Fitting a minibinder to the sheet edge of a Bacillus structural protein

The edge of a beta sheet offers backbone hydrogen bonds, but water can satisfy these too. A binder must pair with the edge while fitting the mixed greasy and polar side chains on either side. Here that edge belongs to a Bacillus structural protein, possibly a single domain of it.

Target sequence: MVVAIQNHNDYICGPNLIPQRKVEGKWVTIKTNSPNPLNPAEKKYDEFSIKESLGNKKGTYRFKVEVESYDKHGNHVETVGTFYTSEFYIK

Starting minibinder, 66 residues: QSISFSPPKDGKDSFFLNFRKFGGMIIVNMSDPSDEEAFKEMLSKLSDEEAELAKKAYEILKKLQQ

The binder's third strand pairs with target V2, Q6 and A4. Its second strand lies near target F83, and its second helix covers target Y45. Nothing here is measured; all structures and outcomes are computed predictions. Each candidate is built from, and compared with, the best design so far, called the working design.

Should G23->K be adopted, the target is predicted to be held much more tightly. This binder loop position keeps its backbone hydrogen bond to target N9, and lysine adds contact with target V80 and G81. Its long side chain probably covers surface that glycine cannot reach. K23 enters the working design.

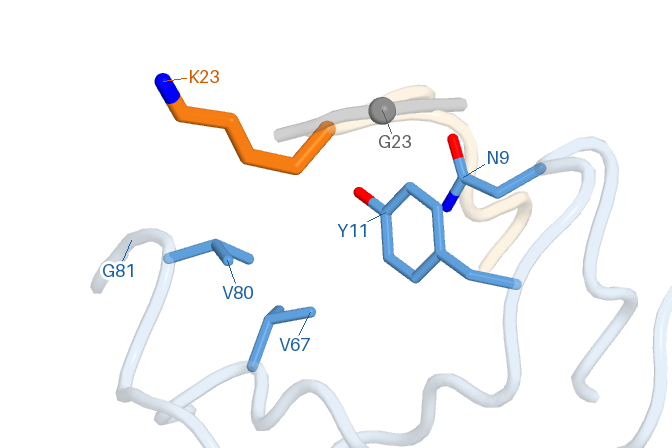
G23->K, with the old residue in gray, the new in orange, and target N9, Y11, V67, V80 and G81 in blue. Throughout, dashed lines are the polar contacts of just the one model drawn; the text follows the consensus of the predictions, so the two can differ.

F15->L + F22->M appears highly detrimental to predicted binding. Binder loop position 15 makes no lasting target contact either way. In the second strand, methionine retains target G81, T82 and F83 but loses V67. The ring may fill this space better, though the two effects cannot be separated. Both substitutions are dropped.

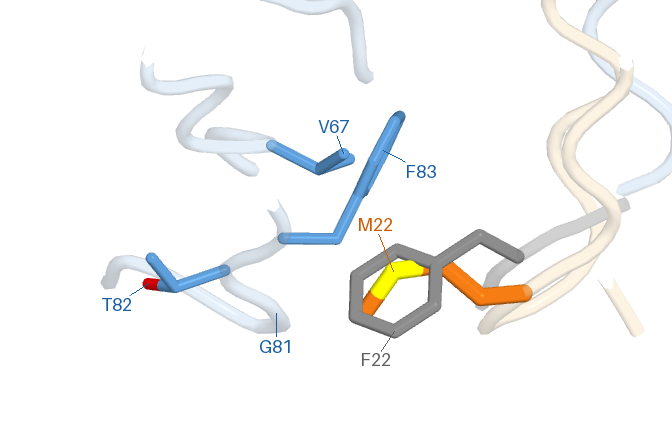
F22->M beside target V67, G81, T82 and F83.

Set against the working design, the L53->F candidate is expected to bind tighter. From the second helix, both side chains touch target A4, I5, Q6, K43 and Y45. The ring plausibly fills the same site more fully, although binder E49 loses its hydrogen bond to target Q6. F53 is carried forward.

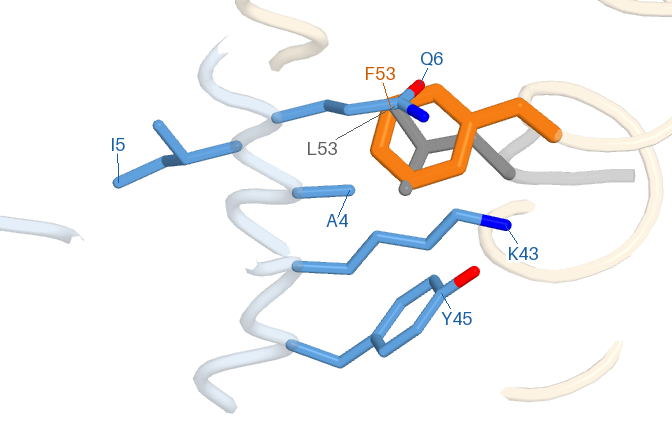
L53->F among target A4, I5, Q6, K43 and Y45.

The N18->W substitution severely compromises predicted affinity. In the second strand, asparagine only grazes target T85 and S86, whereas tryptophan rests against F83 and T85. The added contact does not explain the loss, and the binder keeps N18.

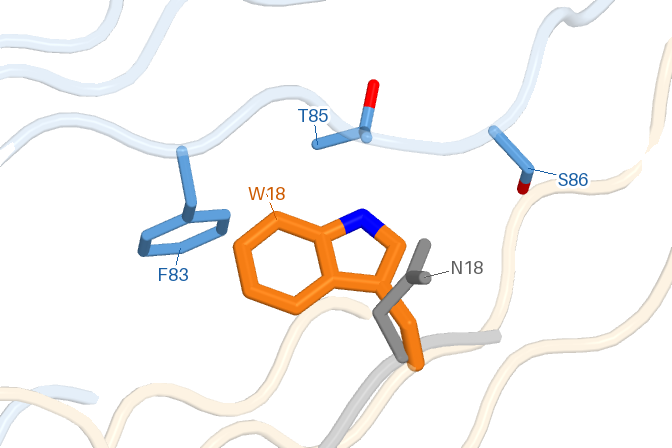
N18->W near target F83, T85 and S86.

Applied to the working design, M25->I strongly disfavors modelled binding. This third-strand residue still meets target N7 and C13 but trades G14 for P15, while binder I60 loses target V2 and E47. A branched side chain may seat the binder differently from flexible methionine, which stays.

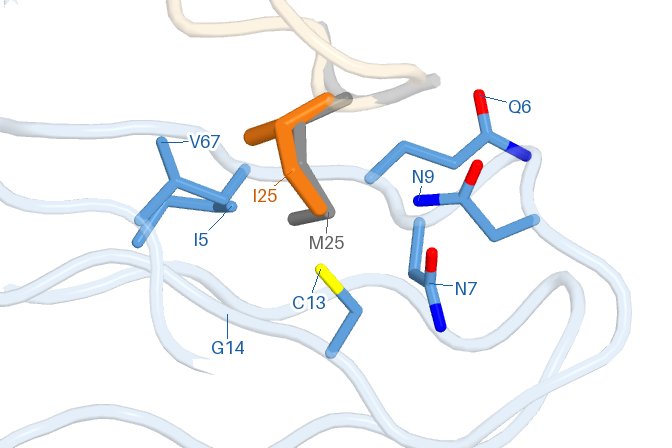
M25->I with nearby target residues including N7, C13 and G14.

Following R20->H + I26->D, the complex shows improved predicted binding. In the second strand, histidine keeps arginine's contact with target F83 and adds T85. In the third, aspartate preserves backbone pairing with target Q6 and replaces nonpolar contact with target H8 by a hydrogen bond, a natural role for a carboxylate beside histidine. Either substitution could be responsible, and both join the working design.

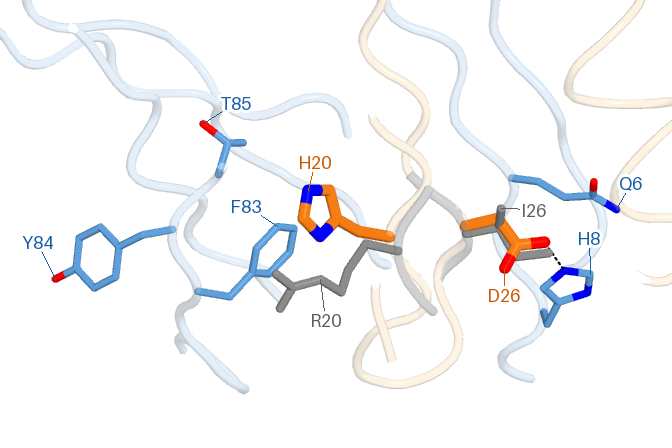
R20->H + I26->D with target Q6, H8, F83, Y84 and T85.

Should H20->E be adopted, the target is expected to be held more weakly. Glutamate still touches target F83 but loses T85, and binder F16 parts from target I50. Histidine's ring may suit this uncharged patch better than a carboxylate does, so H20 remains.

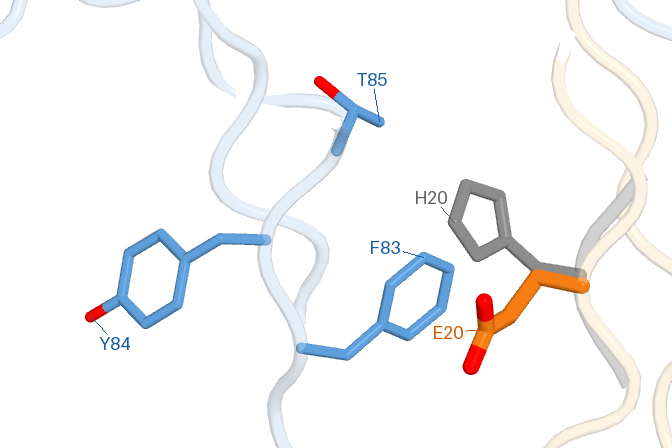
H20->E beside target F83, Y84 and T85.

I60->V appears very damaging to computed binding. Isoleucine in the second helix reaches target V2, Y45 and E47, while valine reaches only V2. Being one carbon shorter seems enough to loosen the helix's fit, and the candidate is discarded.

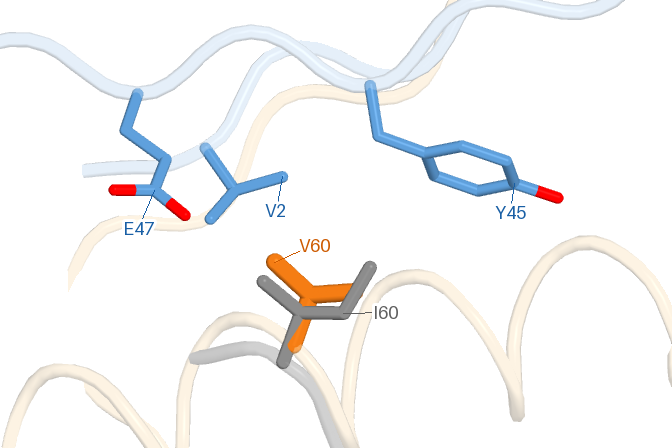
I60->V facing target V2, Y45 and E47.

Compared with the working design, the S31->E candidate is predicted to bind more weakly. The loop serine only brushes target M1 and I50; glutamate lies against both and hydrogen-bonds to the M1 backbone. However, binder F16, H20 and L61 lose contact with target F63, T85 and M1, respectively, which may outweigh the local gain. S31 stays.

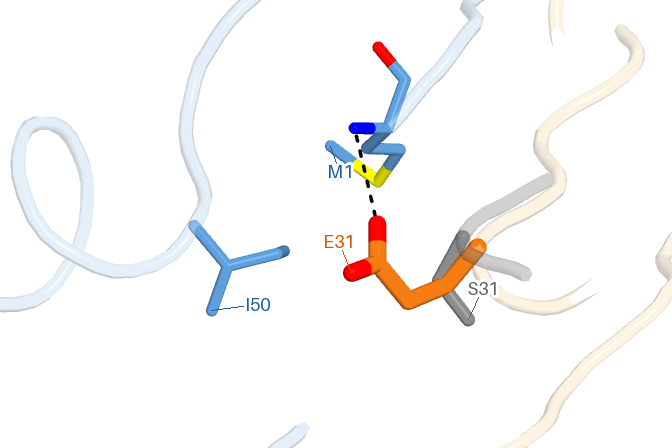
S31->E near target M1 and I50.

The V28->A + S31->E pair greatly compromises predicted affinity. Glutamate makes the same contacts as it does alone. In the third strand, alanine keeps the backbone bond to target A4 but loses valine's packing there. Since S31->E alone costs less, the further decline points to the trimmed valine. Neither is kept.

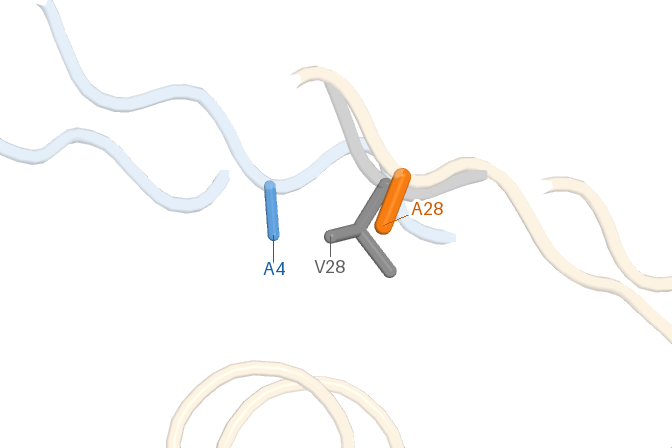
V28->A opposite target A4.

Applied to the working design, M30->L + K56->E strongly disfavors predicted binding. Third-strand position 30 still pairs with the backbone of target V2. On the second helix, glutamate replaces lysine's packing against target Y45 with a hydrogen bond and forms a salt bridge to target K43. Meanwhile, binder G11 and D13 lose contacts with target K91, and binder F16 with target I50. The new polar bonds apparently cannot compensate, but neither substitution can be blamed alone. Both are dropped.

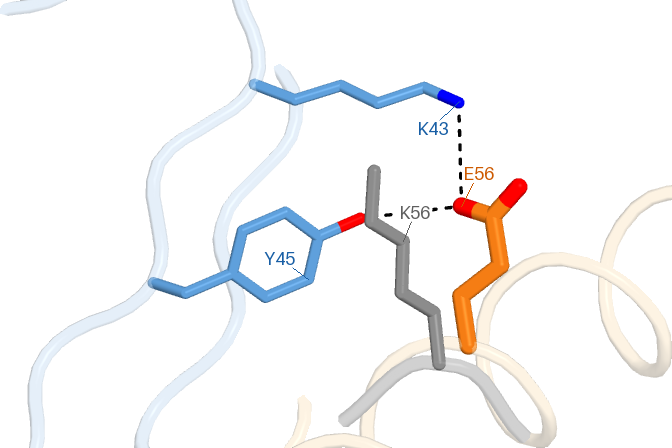
K56->E beside target K43 and Y45.

Following D13->Y, the complex shows sharply impaired modelled binding. The loop aspartate touches target K91 and hydrogen-bonds to its backbone; tyrosine lies against target K51 and I90 instead. Binder S14 gains contact with target Y89, but binder F16 loses target I50 and F63, suggesting an unfavorable shift of the loop. D13 is retained.

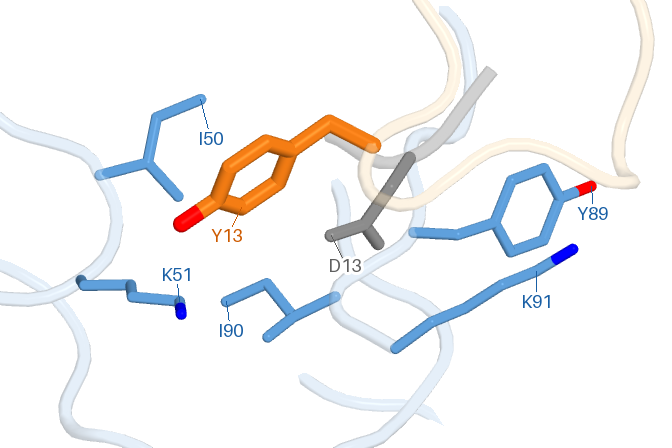
D13->Y with target I50, K51, Y89, I90 and K91.

Should F53->I be adopted, the predicted hold on the target becomes far weaker. Phenylalanine spans target A4, I5, Q6, K43 and Y45, whereas isoleucine finds no stable contact. Its shorter shape, branched near the backbone, probably fits poorly despite being hydrophobic. The working design is unchanged.

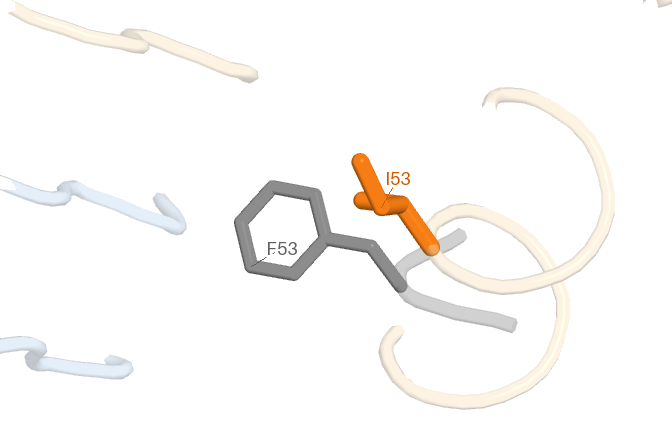
F53->I, with the old binder laid onto the new pose and no target residue close enough to draw.

N18->Q + N29->T appears detrimental to predicted binding. In the second strand, glutamine exchanges asparagine's hydrogen bond to target S86 for one to that residue's backbone, and touches T85 and S86. In the third, threonine settles against target M1 and V3, which asparagine only skims. Binder G11 and D13 lose hydrogen bonds to target K91, a possible cost that cannot be assigned to either substitution. Neither is adopted.

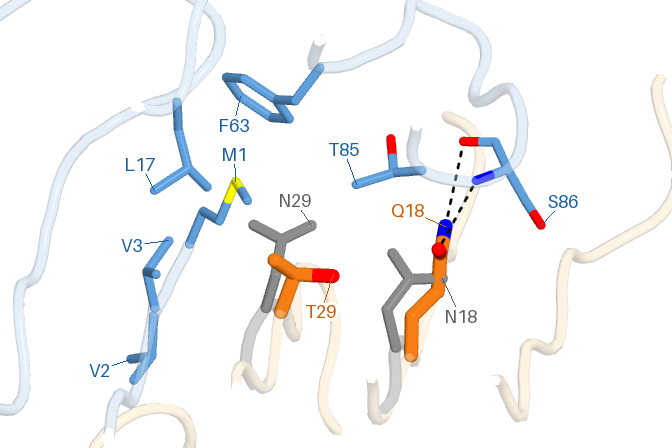
N18->Q + N29->T with target residues including M1, V3, T85 and S86.

Against the working design, the F53->W candidate is computed to bind far more weakly. Tryptophan keeps none of phenylalanine's contacts in any steady way, and binder D13 and S14 lose hydrogen bonds to target K91 and Y89. The larger ring may be too bulky for the site. F53 stays.

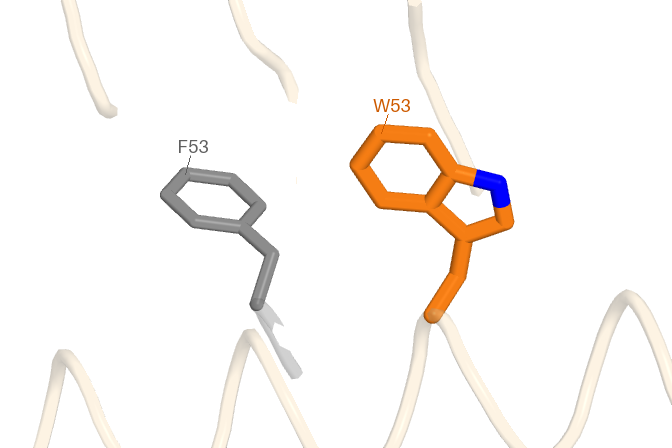
F53->W, with the old binder overlaid on the new pose and no target residue near enough to show.

The D26->E substitution compromises expected affinity. Glutamate keeps the bonds to target Q6 and H8 and adds packing against H8, but binder H20, M25 and V28 lose packing with target T85, Q6 and A4, respectively. With the charge unchanged, the extra length may disturb the neighbouring fit. D26 is kept.

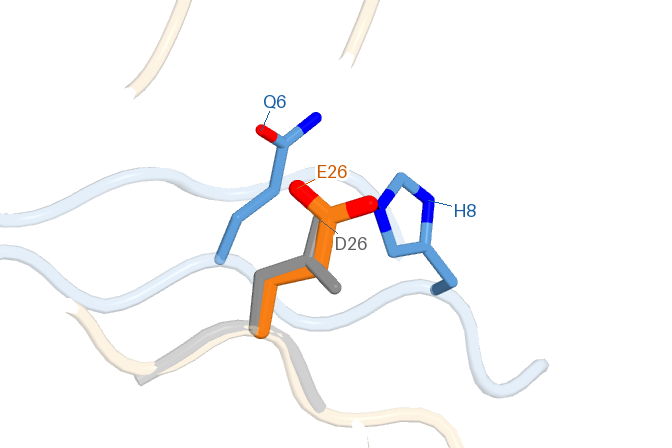
D26->E beside target Q6 and H8.

The best design overall carries R20->H + G23->K + I26->D + L53->F. It is predicted to bind far better than the start, and its interface is modelled with confidence.

Final sequence: QSISFSPPKDGKDSFFLNFHKFKGMDIVNMSDPSDEEAFKEMLSKLSDEEAEFAKKAYEILKKLQQ

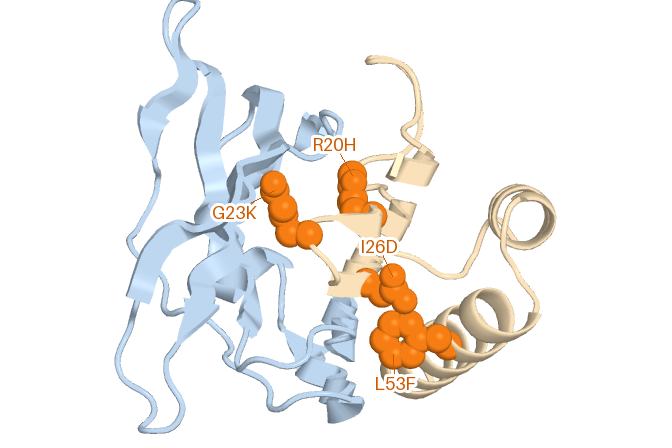
The final complex, with the target pale blue, the binder pale orange and the side chains that differ from the start as orange spheres.

The predictions favor a binder whose G24, D26, V28 and M30 pair through their backbones with target H8, Q6, A4 and V2. Around this strand, they favor lysine over glycine at binder position 23, reaching target V80, along with flexible methionine at 25 and valine's bulk at 28. Aspartate at 26, bonded to target H8, and histidine at 20, against target F83 and T85, are favored together, and each is preferred to glutamate.

On the binder's helix, the predictions call for closely sized hydrophobic side chains: phenylalanine at 53 and isoleucine at 60, both against target Y45. They also support keeping binder D13 beside target K91 and, less certainly, the ring of binder F22 beside target V67. They argue against tryptophan at binder positions 18 or 53, isoleucine at 25 or 53, shortening the nonpolar side chains at 28 and 60, and gaining a local polar bond at the expense of contacts elsewhere.